The target was a flavin reductase from Micromonosporaceae, possibly a single domain of it, with the sequence: MSGSRSHIPSRPLWYCHSCPGVPWPCPPARASLLAEYADDRTALAVYLGSNLYEALADLHRLRPNPGPDAAAVFARFLAWAVPPRAPYWPEGEPSRNQRP

The starting binder was a nanobody (VHH) of 122 residues: QVQLQESGGGLVQPGGSLTLSCAASGYTFSDYDTGWFRQAPGKENEGVAAINHPDGRTTYADSVKGRFTISRDNAKDTVYLRMNSLKPEDTAIYYCASWDIFRVDSPDEVYWGQGTQVTVSS

Here is the predicted structure of the unmutated complex.
């Protein structure tokens, strides 16, 4: 559709279709999903959980040994969308060993 | 020790060409995906081009399609970005990055280079 761009997953590696080198869900997709599901966080979790299941299956099929890191893929797909019980992180933590 | 080192940046006139290089060391380069990202002043980091290790598939931002080409030489542990028909809006710091799509959960799992400046003349 003219004037619209989708940040949808590109299977089987689940990169964002529109953001080169960025794993889905990319930052724009996360923002759009949070806005779309603002009143139904359970539906968002179900949707992302369904995608998580399919992504783990695709990644495992592509490389079964070693297979995908399930905890990492869970964090990528779902942890950002599930409300934590104490939802604050150390502020402005300097990334001495890592970059933005 | 994982290291990514970019080179080939500089000043170029509009319509000109540059080729960026990213030399990797300290890991099995051929097992990782690699891409180029850029950040212009006052803007967020954006993906420019990526090449996937499993199948060699390349992906480009719409703004660079037809002008930029990513390529990879596994024998030299190096990825390249050939940039043609450069425009002032391509002015940015270009970063090489490498990651394992089977394990990446956040930007903290991405290895980044130091960046190389590309300036399309003013």
């Amino acid at each position: 559709m003219s004037g619209s761009r989708s940040h949808i997953p590109s299977r089987p590696l689940w990169y964002c279709h529109s953001c080169p080198g960025v794993p889905w869900p990319c930052p724009p997709a996360r923002a759009s999903l949070l806005a779309e599901y603002a009143d139904d966080r359970t539906a968002l979790a179900v949707y992302l959980g369904s995608n998580l299941y399919e992504a783990l299956a695709d990644l495992h099929r592509l490389r079964p040994n070693p297979g995908p890191d399930a905890a990492a893929v869970f964090a990528r797909f779902l942890a950002w969308a599930v409300p934590p019980r104490a939802p604050y992180w150390p502020e402005g933590e300097p990334s001495r060993n890592q970059r933005p | 020790q994982v290291q990514l080192q970019e080179s080939g940046g500089g000043l170029v006139q509009p319509g000109g060409s540059l080729t960026l290089s990213c030399a990797a060391s300290g890991y099995t380069f051929s097992d990782y995906d690699t891409g180029w990202f850029r950040q212009a002043p006052g803007k967020e980091n954006e993906g420019v081009a990526a090449i996937n290790h499993p199948d060699g598939r390349t992906t480009y931002a719409d703004s660079v399609k037809g002008r930029f080409t990513i390529s990879r030489d596994n024998a030299k542990d190096t990825v390249y970005l050939r940039m043609n028909s450069l425009k002032p809006e391509d002015t940015a710091i270009y970063y090489c990055a490498s990651w394992d799509i089977f394990r990446v959960d956040s930007p903290d799992e991405v290895y980044w280079g130091q960046g190389t400046q590309v300036t399309v003349s003013s």

The site combined a loop region of the target, including Leu13, Tyr15 and Pro20 to Pro23, with the helical residues Leu59, Leu62, Ala72 and Arg76 and the intervening loop residues Arg63, Pro68 and Asp69. It thus offered nonpolar surface interspersed with charges, which the nanobody engaged mainly through CDR3. Residues are numbered sequentially along each chain, without an antibody numbering scheme. All structures and binding outcomes were computed predictions, not experimental measurements. Each mutant was compared with the parent sequence, meaning the best design at that point.

The first mutant carried R103W in CDR3, where the binder's Arg103 lay against Asp69 of the target. It was disfavored by the calculation. No reliable binding mode emerged, so the tryptophan's contacts were unknown. A flexible, positive side chain probably suited this acidic neighbor better than a rigid, neutral ring.

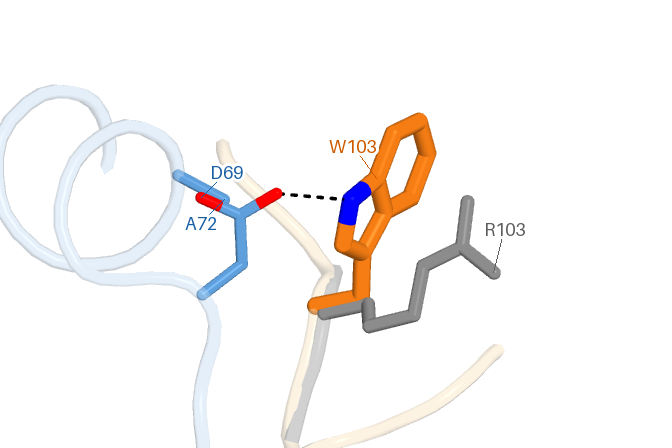
R103W beside target Asp69 and Ala72, with the old side chain in gray, the new one in orange and target residues in blue. Dashes in these pictures mark polar contacts in a single prediction; the text follows the consensus of the predictions, so the two can differ.

H53S in CDR2 was paired with I101V in CDR3. The binder's His53 had no persistent contact, whereas its Ile101 rested on target Tyr15 and Pro23. The calculation strongly disfavored the pair, and the complex could not be modelled with confidence. Valine is a methyl group shorter than isoleucine and may have left a gap against the two rings, although H53S could also have contributed.

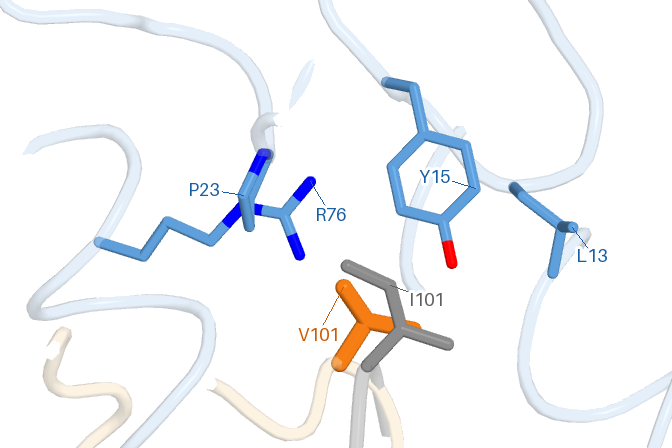
I101V with target Leu13, Tyr15, Pro23 and Arg76.

V104L enlarged a CDR3 valine that touched target Pro23. This mutant was neither favored nor disfavored, and the parent sequence was retained. Leucine met the same proline and nothing more, suggesting that the position had room for either aliphatic side chain.

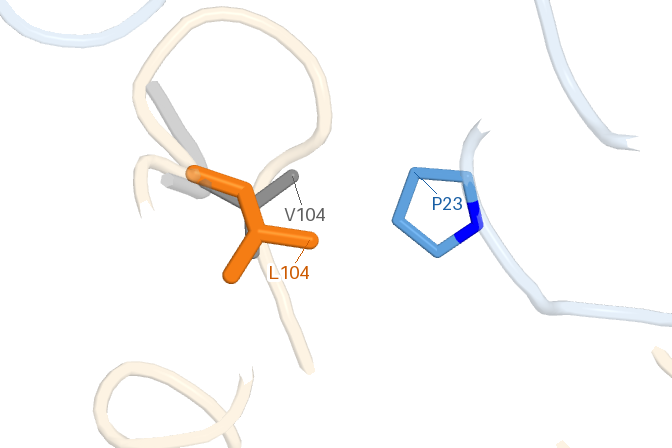
V104L next to target Pro23.

I101L returned to the isoleucine seated on target Tyr15 and Pro23, this time changing it alone. The mutation was disfavored by the calculation and left the binder's placement uncertain. Leucine matches isoleucine in size but branches one carbon farther from the backbone. Together with the valine mutant, this suggested that the site was sensitive to shape as well as hydrophobicity.

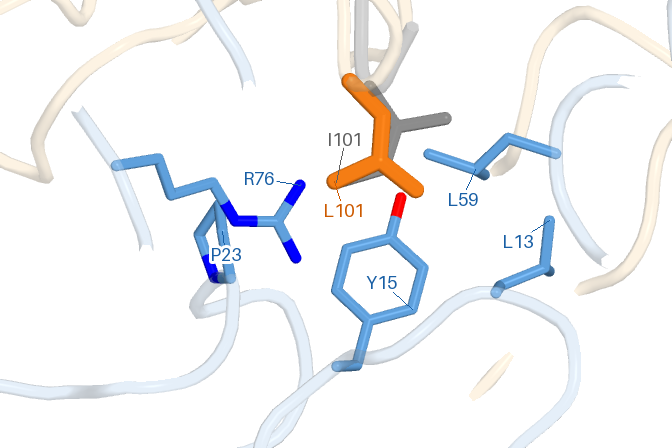
I101L among target Leu13, Tyr15, Pro23, Leu59 and Arg76.

Another mutant combined N52F with D100G. Asn52 of CDR2 contacted target Leu13 and Tyr15, and Asp100 of CDR3 formed a salt bridge with target Arg63. The combination was heavily disfavored, with no dependable model of the complex. Phenylalanine may have crowded the target loop, while glycine removed a complementary charge and probably loosened CDR3. These effects could not be separated.

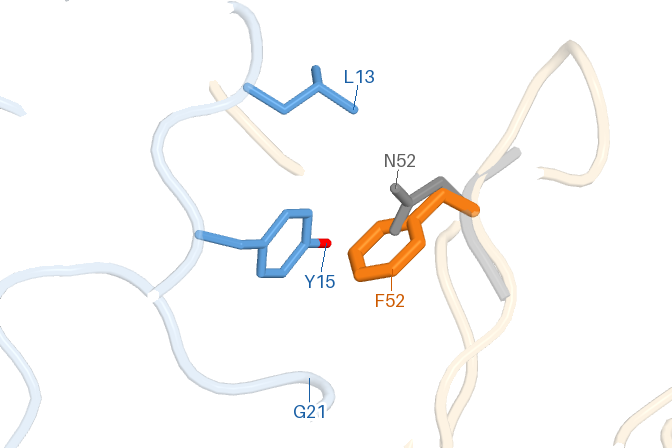
N52F laid onto the earlier design's pose, with target Leu13, Tyr15 and Gly21.

T59I and F102Y were introduced together. The binder's Thr59 only grazed target Pro20, but its Phe102 nestled among target Leu59, Leu62, Arg63 and Pro68 and shared a backbone hydrogen bond with Asp69. Here too the calculation strongly disfavored the mutant, which found no well-defined position on the target. Burying a tyrosine hydroxyl in a largely nonpolar pocket would be costly, making F102Y the likelier cause, though it was not tested alone.

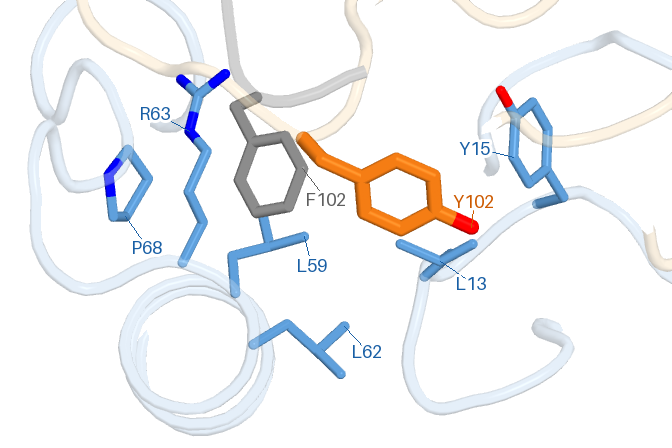
F102Y superimposed on the earlier design's pose, with target Leu13, Tyr15, Leu59, Leu62, Arg63 and Pro68.

D108W replaced a CDR3 aspartate that had no lasting contact with the target. It was disfavored by the calculation, and the predicted binding mode became unreliable. The contacts did not explain this, although a bulky ring in place of a small charged group might have disturbed the loop.

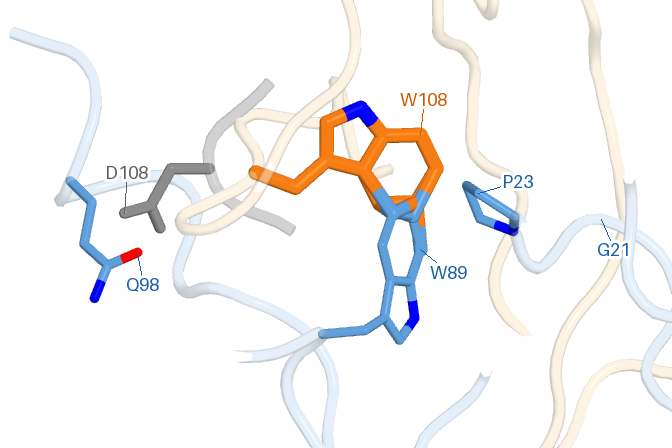
D108W near target Gly21, Pro23, Trp89 and Gln98.

T34N in CDR1 and P107L in CDR3 likewise altered residues that did not consistently touch the target. This mutant was favored by the calculation and became the parent sequence. Neither new side chain made a steady contact, but the binder's Phe102 now also reached target Leu13. The benefit was presumably indirect, perhaps because removing proline let CDR3 settle differently, and could not be assigned to either mutation.

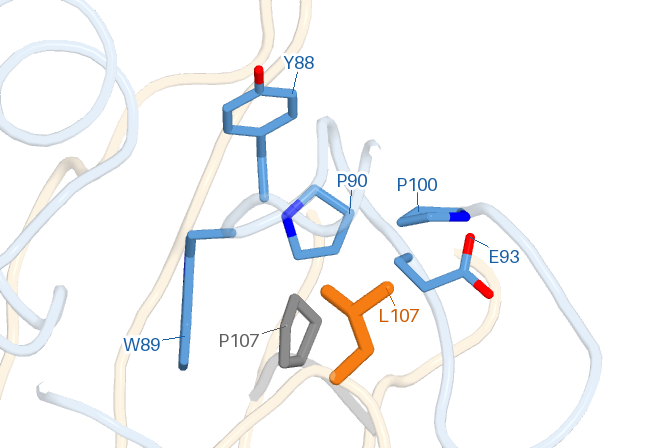
P107L with target Tyr88, Trp89, Pro90, Glu93 and Pro100.

On this background, D100T, F102R and Y111S were combined in CDR3. Asp100 paired with target Arg63, Phe102 filled the leucine-lined pocket, and Tyr111 had no regular partner. The calculation disfavored the mutant by a wide margin and gave no trustworthy complex. Arginine would have brought a positive charge into a nonpolar pocket beside target Arg63, just as the neighboring negative charge was lost. This was a plausible cause, but no single mutation was isolated.

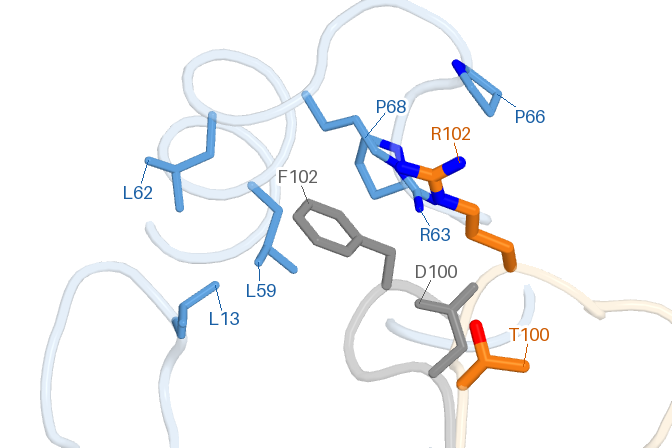
F102R and D100T laid onto the earlier design's pose, with target Leu13, Leu59, Leu62, Arg63, Pro66 and Pro68.

D100L, V104D and D108I redistributed the charges of CDR3. In the parent sequence, Asp100 bridged to target Arg63, Val104 touched target Pro23, and Asp108 had come to hold target Arg96 through a salt bridge and a backbone hydrogen bond. The mutant was strongly disfavored, and its orientation remained unresolved. It removed the acidic partners of both arginines and put a charge where nonpolar side chains had been accepted, any of which could have weakened predicted binding.

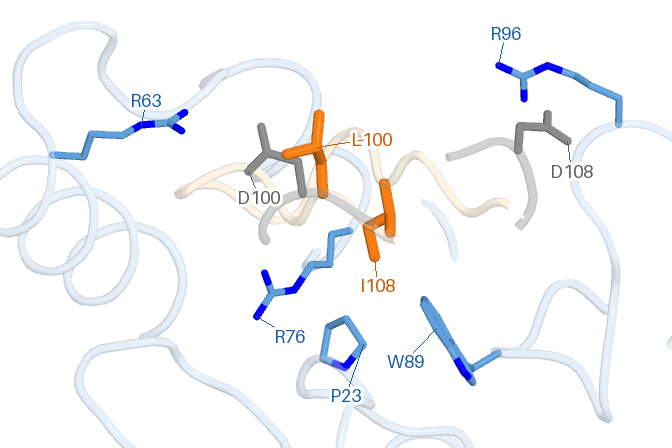
D108I and D100L overlaid on the earlier design's pose, with target Pro23, Arg63, Arg76, Trp89 and Arg96.

N52L changed the CDR2 asparagine, which by then contacted only Leu13 of the target. The calculation disfavored it, even though the leucine touched both Leu13 and Tyr15. Additional nonpolar contact was therefore not enough. Since the mutant with phenylalanine here had also fared poorly, a compact polar side chain may have fitted this position better.

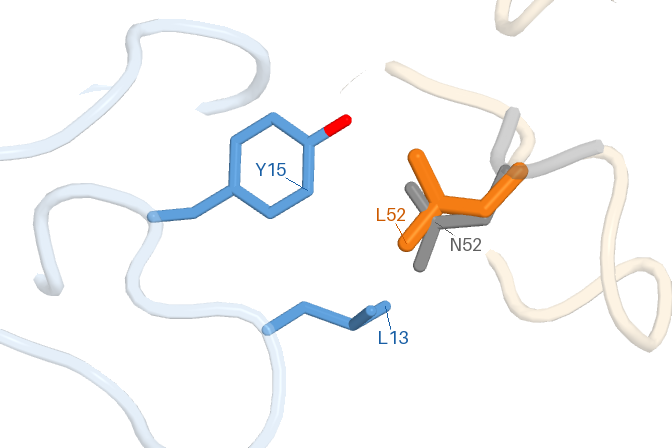
N52L beside target Leu13 and Tyr15.

D105A trimmed a CDR3 aspartate lying against target Ala72 and Arg76. The calculation was essentially indifferent, and the parent sequence stood. Alanine kept the contact with Ala72 but not with Arg76, and the binder's Val104 lost touch with target Pro23. The carboxylate apparently contributed little overall, despite the nearby arginine.

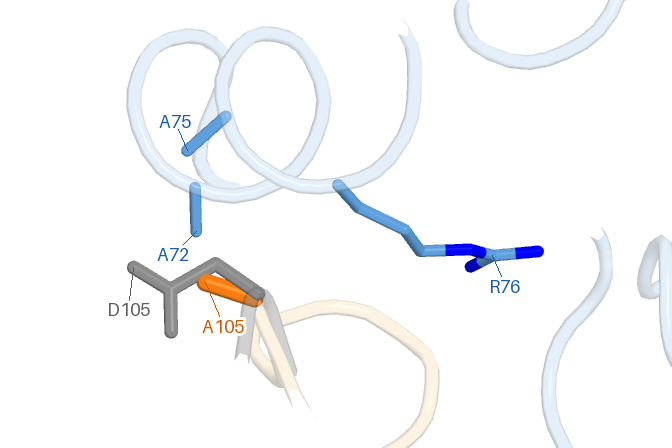
D105A with target Ala72, Ala75 and Arg76.

V104L and D105A were then combined with H53N. The binder's Val104 contacted target Pro23, its Asp105 met Ala72 and Arg76, and its His53 brushed Arg63. Favored by the calculation, this mutant was adopted as the parent sequence. Leu104 kept the proline contact, Ala105 touched Ala72 and made a backbone hydrogen bond with Arg76, and Asn53 had no steady partner. Elsewhere in the binder, Asn52 gained a hydrogen bond to target Tyr15 and Leu107 reached target Pro23 and Pro27, while Asp33 lost its hydrogen bond to Tyr15 and Asp100 its salt bridge. As V104L and D105A had each been neutral alone, the gain probably came from H53N or from the combination.

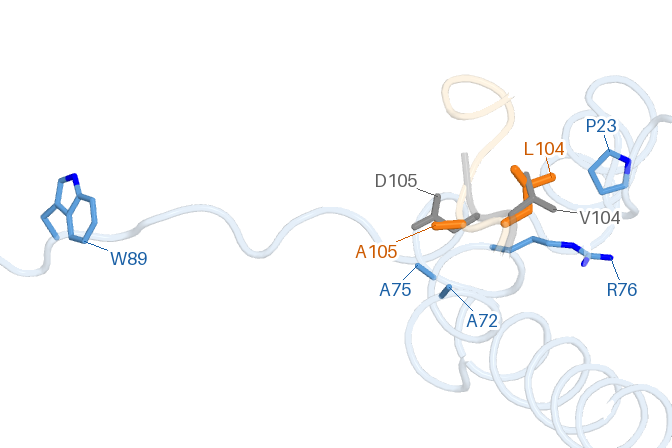
D105A and V104L with target Pro23, Ala72, Ala75, Arg76 and Trp89.

P54I replaced a CDR2 proline that made no sustained contact with the target. It was strongly favored by the calculation and was carried forward. Ile54 touched target Leu13 and Leu62 only lightly. However, the binder's Asp33 regained its hydrogen bond to target Tyr15 as Asn52 withdrew from that residue, and Asp100 recovered its salt bridge with target Arg63. So large an effect from so slight a contact suggested that releasing the proline's backbone constraint helped reseat the loops, with isoleucine extending the nonpolar surface around Phe102.

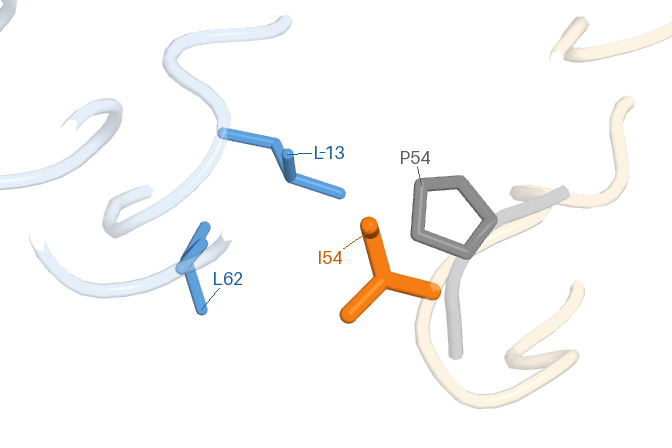
P54I beside target Leu13 and Leu62.

V110A shortened a CDR3 valine that had no steady partner on the target. The calculation favored this mutant, which became the parent sequence. Ala110 also stayed clear of the target, but the binder's Ala61 met target Pro20, and its Leu107 replaced framework Phe37 against target Val22. Leu104 lost contact with target Pro23. The smaller side chain may have allowed CDR3 to shift, although these exchanges did not clearly explain the gain.

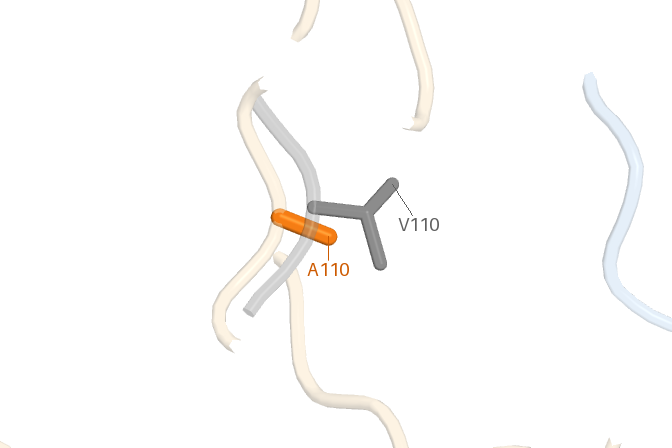
V110A, with no target residue close enough to be drawn.

D31E lengthened a CDR1 aspartate in marginal contact with target Arg63. The calculation showed no real preference, so the mutation was not kept. Glutamate made the same marginal contact, as might be expected for a conservative change at the edge of an interface.

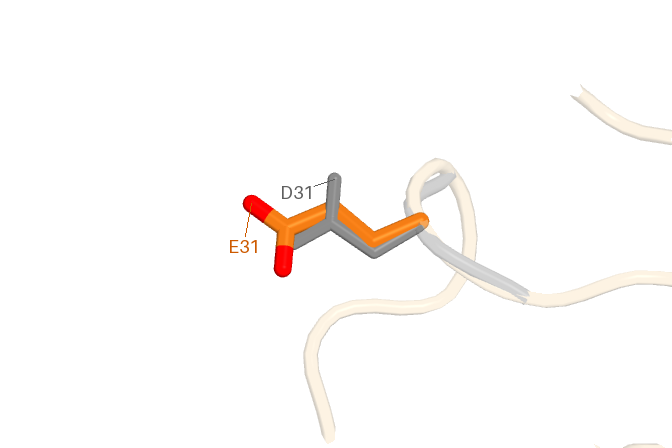
D31E, with the old binder laid onto the new pose and no target residue near enough to be drawn.

The best design overall carried T34N, H53N, P54I, V104L, D105A, P107L and V110A. It had a confidently predicted interface and was strongly favored over the starting nanobody. Its sequence was: QVQLQESGGGLVQPGGSLTLSCAASGYTFSDYDNGWFRQAPGKENEGVAAINNIDGRTTYADSVKGRFTISRDNAKDTVYLRMNSLKPEDTAIYYCASWDIFRLASLDEAYWGQGTQVTVSS

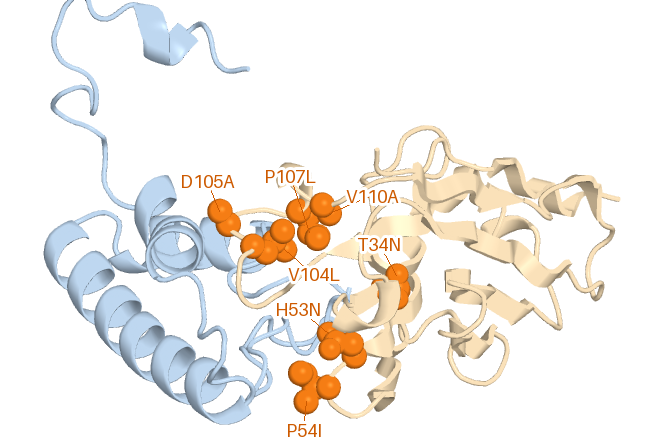
The whole final complex, with the target in pale blue, the binder in pale orange and the side chains that differ from the start as orange spheres.

Taken together, the predictions favored a binder with a conserved, closely fitting CDR3 core. Phe102 supplied a nonpolar ring for the pocket formed by target Leu13, Leu59, Leu62, Arg63 and Pro68, Ile101 fitted against target Tyr15 and Pro23, and Trp99 and Asp33 hydrogen-bonded to Tyr15. Around this core, the binder's Asp100 and Asp62 paired with target Arg63 and Arg5, respectively, and its Arg103 lay against target Asp69. Its Leu107, Phe37 and Ala61 covered the target loop from Pro20 to Pro23.

The gains came from outside the core, most clearly from isoleucine in place of proline at binder position 54 and from a small side chain at 110. Position 104 accepted valine or leucine, and 105 needed no more than alanine. The predictions argued against reshaping Ile101, placing leucine at 52, or introducing tryptophan at 103 or 108. On the less direct evidence of combined mutations, they also favored keeping the acid at 100 and keeping polar or charged groups out of the pocket occupied by Phe102.